Side-chain swaps in a nanobody against an immunoglobulin V-set protein

The target is an immunoglobulin V-set domain-containing protein from Osteoglossocephalai.

Target sequence: MVMLQAWYTPSLDISKNVVIWTFGTNKSTPVINFSSGKVGYGQNVFAKRVGFTAEMPSANLSIYINNTQESDSGRYACLVVVPGGEFISGQLSLNVKVPPSPPSAP

Starting nanobody, numbered sequentially along the chain: QVQLVESGGGLVQAGGSLRLSCTASGRTSGISLMAWFRQAPGKEREFLATVLLSDGASYYMDSVKGRFTISRDKGKNTVYLQMDSLKPEDTAVYYCTALRHGDELINYWGQGTQVTVSS

Computed backbone of the complex, before any changes:
Amino acid sequence: MVMLQAWYTPSLDISKNVVIWTFGTNKSTPVINFSSGKVGYGQNVFAKRVGFTAEMPSANLSIYINNTQESDSGRYACLVVVPGGEFISGQLSLNVKVPPSPPSAP
Amino acid sequence: QVQLVESGGGLVQAGGSLRLSCTASGRTSGISLMAWFRQAPGKEREFLATVLLSDGASYYMDSVKGRFTISRDKGKNTVYLQMDSLKPEDTAVYYCTALRHGDELINYWGQGTQVTVSS
């Protein structure tokens, strides 16, 4: 499991914010989103391996990815669309050189 | 480095429809999504809808869901906003935006197109 951390400082009611995580730079792949009060997933390899770490809506936008693979390496973007017209964004890179061990009981 | 040109605005009667379009040109490689915002006189700009260019996934504000539809032209950096059942309160300047991935994420804005809905 890998965590991609993201936060923002909300100024108003965040329940109407749209949150979108994408992977890649040229043909961005949808990873996970929060829109209209619901979490949504792309129709792709992330759909069964990804989730928000906090209950949405939240100012904590962090996500987890289970069973990471070398093909998950690359650029991720987190986008927040605020109803008042702000478009807040950030990106980060993940490098998976060796597949992580499956999660195990501590 | 990205230019956005909106079109399709104009004057329409309440209950009518308009279709806005927006085309991105210039350095368009890496555009991941495009969106529509609007700003009415004396009000803050508001988000309406966004669409991912990769697969057409779309997201809407509740206030326009069911009346407005965002779509994209497969194979082009063009998005549309179909606006149905228009009301006088929809009168605003409508802006297109595009988010481009590169060394930095850059959000580009168009100049806007005026939509006026008369009663």

All structures and binding effects described here come from computer predictions, not from measurements.

The starting nanobody serves as the reference, the best design so far, and the first variant carries T50→S/Y59→F in CDR2. T50 grazes target I20, while Y59 lies against target V18, I20, N33 and S35 and hydrogen-bonds to N33. The variant comes out behind in the prediction and has no reliable binding pose. Losing the tyrosine hydroxyl may matter, but the two swaps cannot be separated.

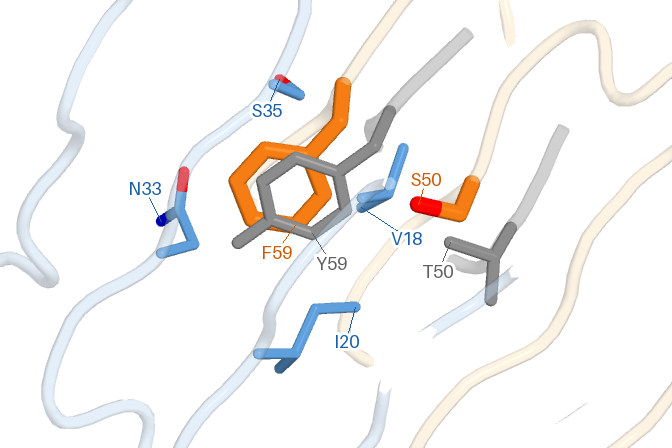
Y59→F and T50→S with target V18, I20, N33 and S35, showing old side chains in gray, new ones in orange and target residues in blue. The close-ups each come from a single predicted structure, whose polar contacts are dashed; some don't hold up in repeat predictions, and the text doesn't count them.

Next comes G30→A/T50→R/L52→F/G102→Y, spanning all three CDRs. G30 and T50 make only marginal contacts, L52 rests on target P30, and the G102 backbone hydrogen-bonds to target Q91. The modelled interface deteriorates, and the nanobody cannot be placed with confidence. Every swap adds bulk, so crowding is plausible, though no single position can be blamed.

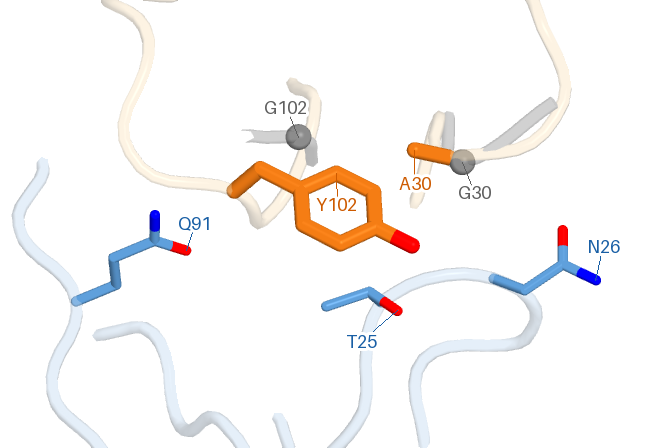
G102→Y and G30→A, overlaid on the reference pose, with target T25, N26 and Q91.

In L33→G/L52→E/S54→T/D55→G, CDR1 changes along with CDR2. L33 sits against target L79 and F87, L52 covers target P30, S54 hydrogen-bonds to the backbone of target S28, and D55 just reaches P30. Predicted affinity decreases, again without a dependable pose. Replacing one leucine with glycine and another with a charged residue probably sacrifices hydrophobic packing.

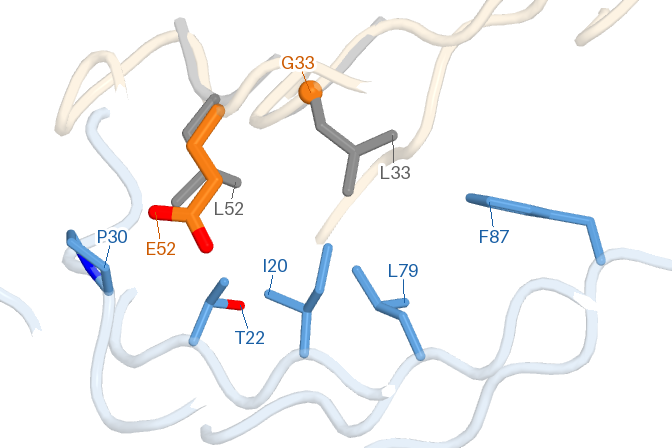
L52→E and L33→G, overlaid on the reference pose, with target P30, L79 and F87.

The variant G30→L/L105→Q changes a CDR1 glycine that skims target T25 and N26, and a CDR3 leucine that lies along target A77, S89, G90 and Q91. The prediction is essentially unchanged, so the reference stays. L30 remains peripheral and Q105 finds no steady partner. New packing by binder S54 and D55 around target K27, S28 and P30 may offset the lost leucine contacts.

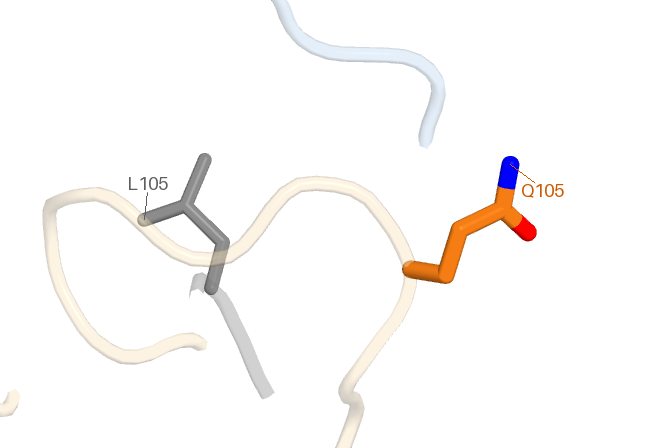
L105→Q, with the earlier binder overlaid on the new pose and no target residue near enough to draw.

L33→G is then paired with E104→F. L33 is the leucine against target L79 and F87, while E104 in CDR3 hardly reaches target Q91. This variant falls behind in the prediction and yields no trustworthy pose. Both variants with G33 have now fared this way, which suggests that the leucine matters, although neither tests it alone.

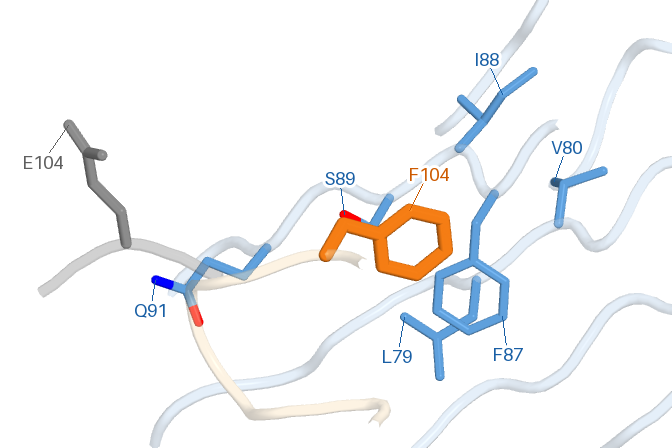
E104→F, overlaid on the reference pose, with target L79, F87, S89 and Q91.

With I31→L/L99→I, two side chains are exchanged for their isomers. I31 in CDR1 brushes target N26, and L99 in CDR3 contacts target L79. Predicted affinity holds steady, and neither swap is kept. I99 touches both L79 and F87 of the target, while L31 stays marginal. This greasy patch appears to accept either branching pattern at binder position 99.

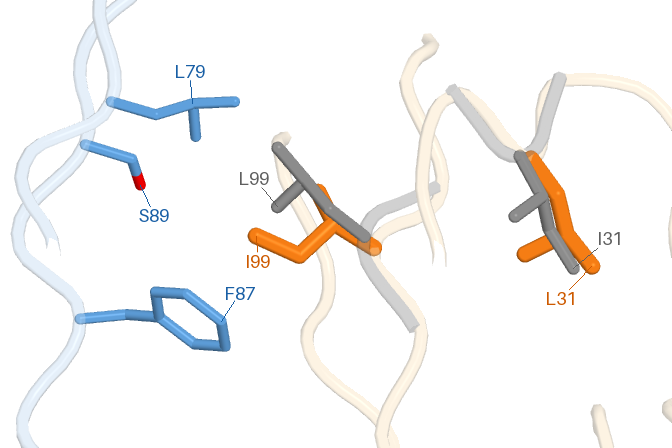
L99→I and I31→L with target L79, F87 and S89.

Y59→R alone replaces the CDR2 ring that covers target V18, I20, N33 and S35 and hydrogen-bonds to N33. The modelled interface deteriorates, leaving no well-defined pose. Here the cost belongs to one position. Arginine can donate hydrogen bonds, but a flexible, charged chain is probably a poor cover for the target's valine and isoleucine.

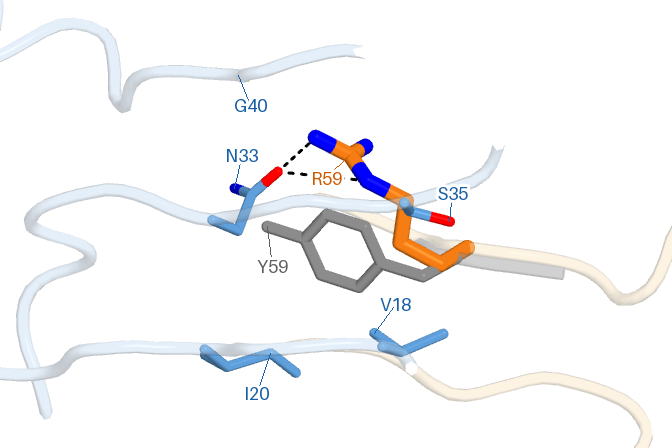
Y59→R with target V18, I20, N33 and S35.

H101→L changes a CDR3 histidine that touches target T25 and hydrogen-bonds to the backbone of target G24. The variant comes out ahead in the prediction and becomes the reference. L101 gives up the hydrogen bond, keeps T25 and reaches target A77, which binder L105 releases. Nonpolar packing beside that small alanine seems to be worth more than the polar contact.

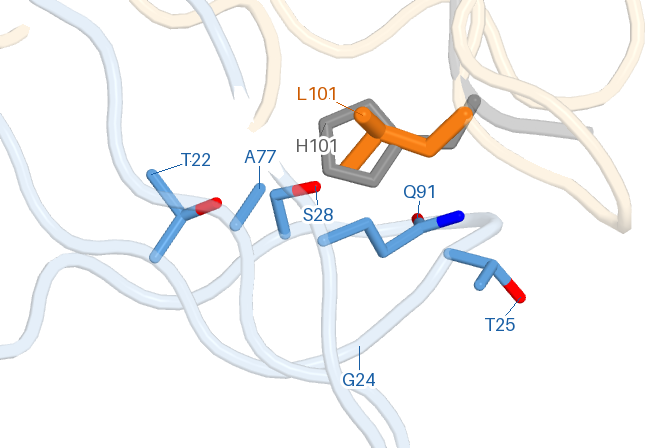
H101→L with target G24, T25 and A77.

Two residues along, D103→Q removes the charge from an aspartate that only skirts target R75 and Q91. The prediction barely moves, and D103 stays. Q103 also sits at the fringe of R75, and a backbone hydrogen bond from binder G102 to that arginine disappears. Neither side chain seems engaged enough to make a difference.

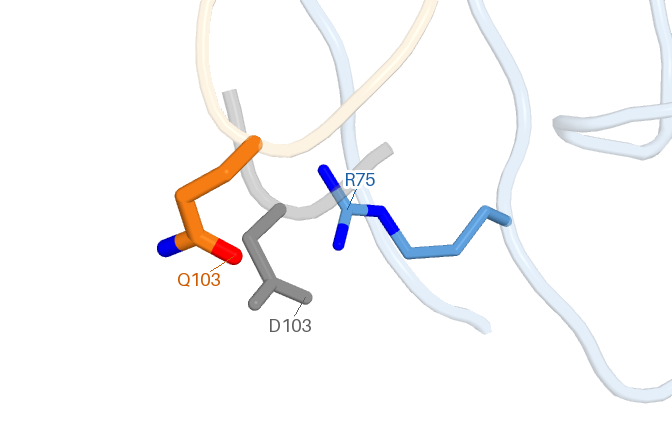
D103→Q with target R75.

In S32→N/D55→G, the CDR1 serine makes a faint contact with target S28, and the CDR2 aspartate leans on target P30. Predicted affinity increases, and both swaps enter the reference. N32 hydrogen-bonds to target S28 and to the backbone of target T25, while G55 has no lasting contact. The longer amide plausibly reaches a polar loop that serine could not, but other contacts also shift, including the loss of binder S54's hydrogen bond, so the credit is uncertain.

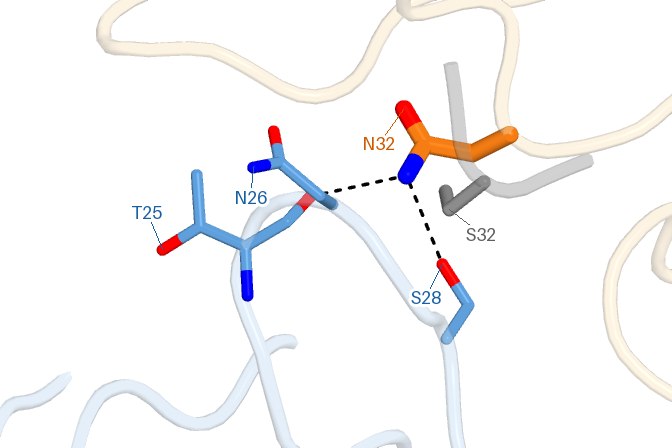
S32→N with target T25, N26 and S28.

G102→F puts a ring on a CDR3 residue whose contact is a backbone hydrogen bond to target Q91. The modelled interface improves, and F102 is carried forward. It packs against target G24, T25, R75, Y76, A77 and Q91, while binder L101, L105 and N107 gain contacts with target A77, S89 and F87, respectively. The ring likely fills space that glycine left empty and steadies the loop. The earlier setback involving Y102 and three other swaps therefore did not rule out an aromatic here.

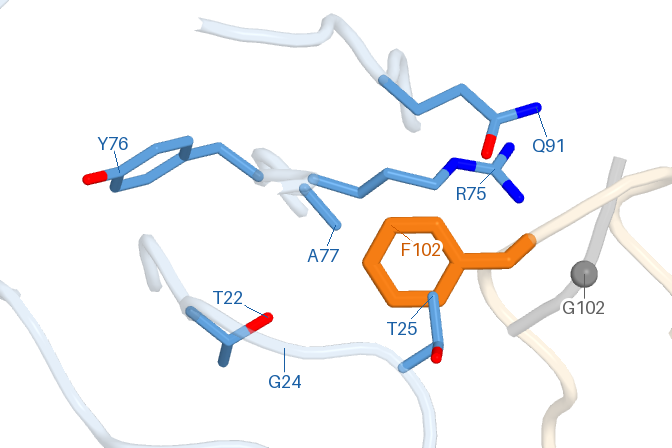
G102→F with target G24, T25, R75, Y76, A77 and Q91.

S29→G trims a CDR1 serine that has no persistent target contact in the current reference. Predicted affinity stays level, and the serine remains. Glycine makes no contact either, so this side chain seems to contribute little.

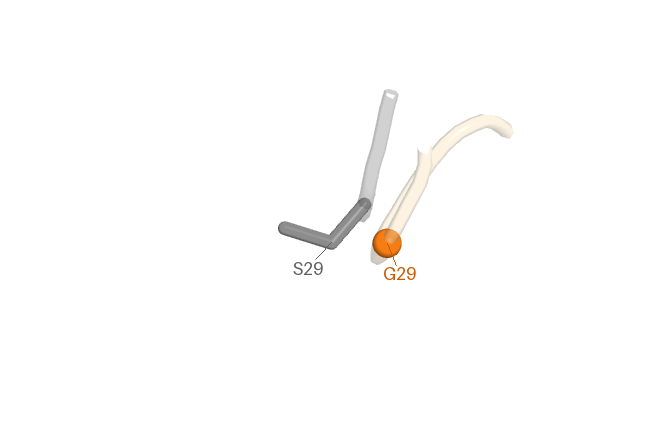
S29→G, with no target residue near enough to draw.

L101→H/F102→G restores two starting residues in CDR3. In the reference, L101 touches target A77 and L79, and F102 spans the surface from target G24 and T25 to R75 and Q91. The variant comes out far behind in the prediction. H101 now lies against target S89 and Q91, hydrogen-bonding to S89, and G102 scarcely meets the target. Binder N32 also loses its hydrogen bonds, and binder L52 leaves target P30, suggesting that the hydrophobic pair helps seat the other loops too.

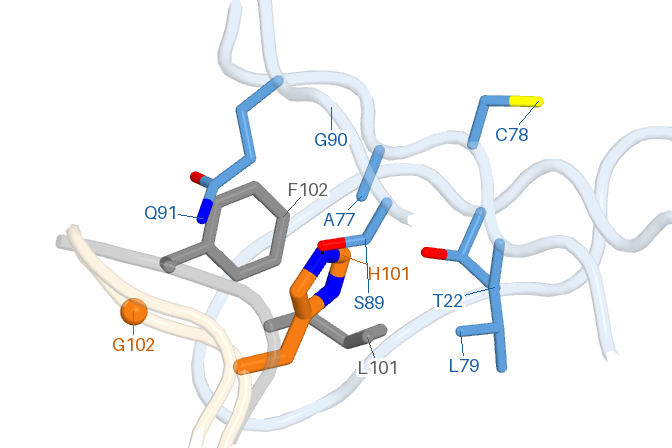
F102→G and L101→H with target A77, L79, S89 and Q91.

D103→R reverses the charge of a residue that now forms a salt bridge with target R75. The modelled interface is about as good as before, and the reference stands. R103 has no steady contact, while the backbone of binder F102 gains a hydrogen bond to target Q91. The salt bridge may be worth little, as is common for ion pairs exposed to water.

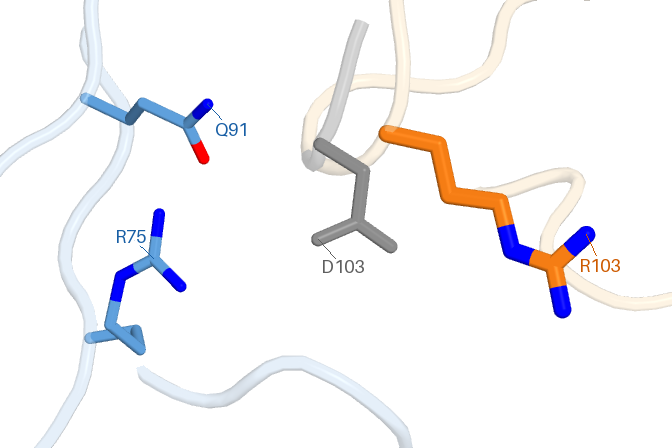
D103→R with target R75 and Q91.

The swaps N32→Q/L52→Q place glutamine in CDR1 and CDR2. N32 hydrogen-bonds to target S28 and the T25 backbone, and L52 rests on target T22 and P30. Predicted affinity decreases. Q32 retains only the bond to T25, and Q52 only the contact with P30. An amide that is too long at 32, a polar group replacing leucine at 52, or both could be responsible.

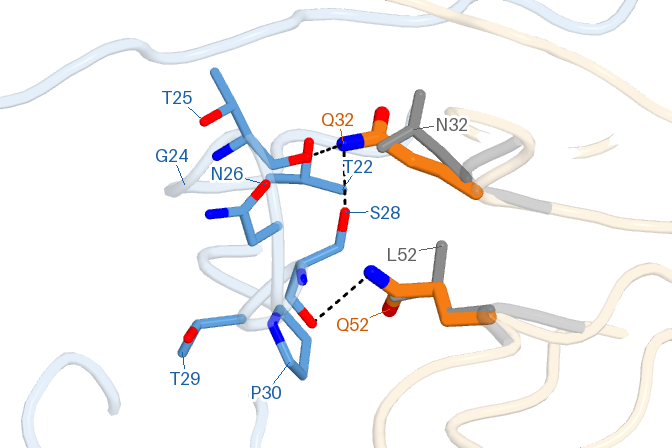
L52→Q and N32→Q with target T22, T25, S28 and P30.

D103→E keeps the negative charge but lengthens the side chain that pairs with target R75. The variant ties with the reference in the prediction and is not adopted. E103 forms no salt bridge and only grazes target Q91, further evidence that the ion pair is dispensable.

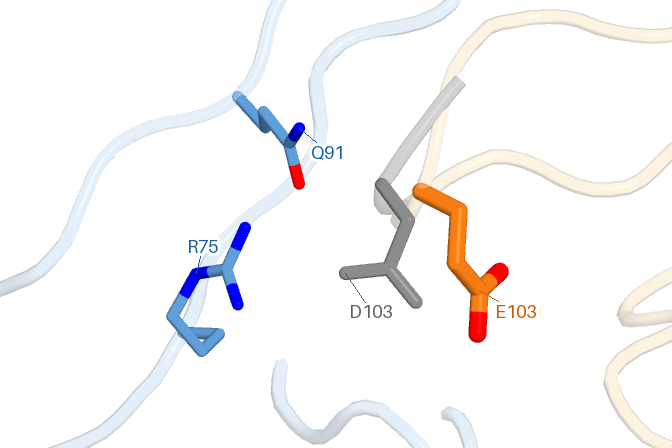
D103→E with target R75 and Q91.

S54→K/G55→A/D103→H/N107→V alters CDR2 and CDR3 together. S54 touches target K27, G55 has no steady partner, D103 pairs with target R75, and N107 lies on target F87. The modelled interface improves, and all four swaps join the reference. K54 packs against target N26 and K27 and hydrogen-bonds to N26, while A55 makes only light contacts. The H103 backbone bonds to target Q91, and V107 stays on F87. Lysine's reach and valine's nonpolar fit to the ring are plausible contributors, but neither is isolated.

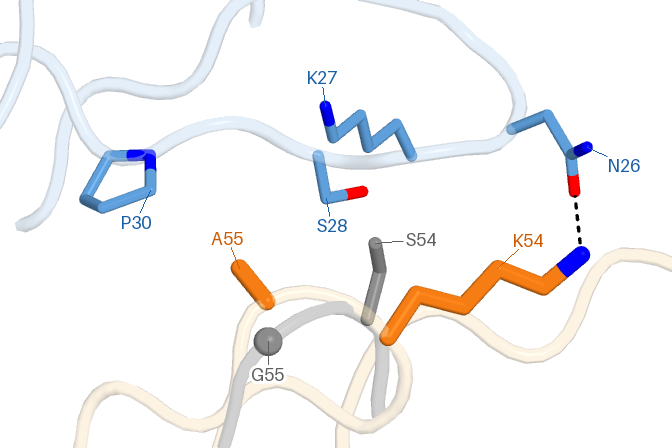
S54→K and G55→A with target N26, K27, S28 and P30.

K54→D/L105→P changes the CDR2 lysine that engages target N26 and K27, and the CDR3 leucine now resting on target F87 and S89. The variant trails the reference in the prediction. D54 still touches K27 but loses N26, so a charge opposite to the target lysine's is not enough to rescue this pair of swaps. P105 makes only glancing contacts, and binder H103 loses its backbone hydrogen bond, perhaps because proline constrains the loop.

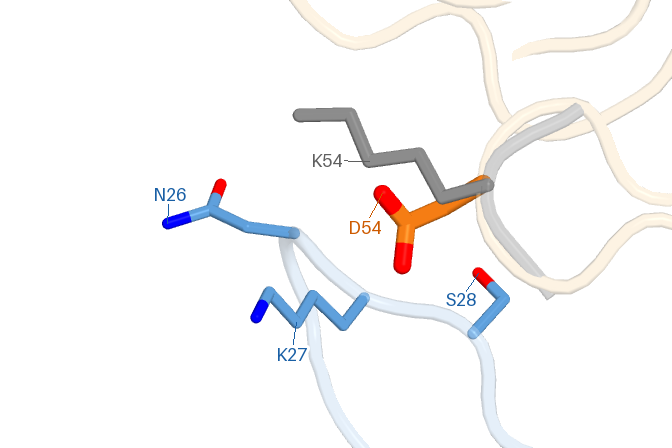
K54→D with target N26, K27 and S28.

S58→T adds a methyl group to a CDR2 serine with no steady target contact. Predicted affinity is much the same, and the swap is not retained. T58 also stays clear of the target, which probably explains the indifference.

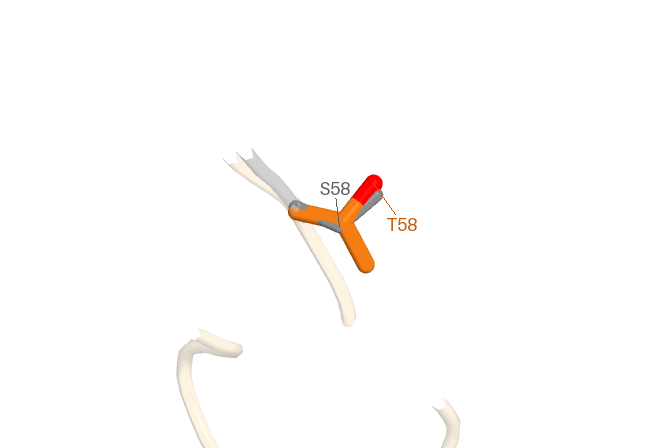
S58→T, with no target residue near enough to draw.

The best design overall carries S32→N/S54→K/D55→A/H101→L/G102→F/D103→H/N107→V. It comes out far ahead of the starting nanobody in the prediction, and its interface is modelled with confidence.

Final sequence: QVQLVESGGGLVQAGGSLRLSCTASGRTSGINLMAWFRQAPGKEREFLATVLLKAGASYYMDSVKGRFTISRDKGKNTVYLQMDSLKPEDTAVYYCTALRLFHELIVYWGQGTQVTVSS

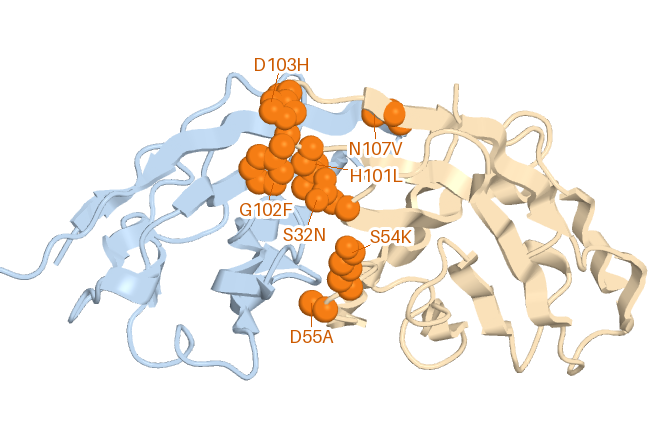
The final complex, with the target in pale blue, the binder in pale orange and side chains that differ from the start as orange spheres.

The predictions favor broad hydrophobic coverage of this target's strands. The clearest support is for leucine at binder position 101, against target A77 and L79, and phenylalanine at 102, between target T25, R75 and Q91. Binder L33, L99, L105 and V107 extend that cover over target L79, F87 and S89, with isoleucine tolerated at 99. Framework F37, F47 and M61, which were never varied, lie against the target's V81 to F87 stretch, and binder Y60 and D62 hydrogen-bond to target S36.

Elsewhere, the predictions favor keeping binder Y59 over target I20 and N33, and binder L52 on target T22 and P30. The target loop from T25 to S28 appears to suit hydrogen-bonding partners of the right length, namely N32 and K54, although these were only tested alongside other swaps. Binder positions 29, 58 and 103 tolerate the changes tried, and a salt bridge to target R75 seems unnecessary. The predictions argue against arginine at 59 and against returning to histidine and glycine at 101 and 102. On weaker evidence from combined swaps, they also disfavor glycine at 33, polar residues at 52, and aspartate at 54 together with proline at 105.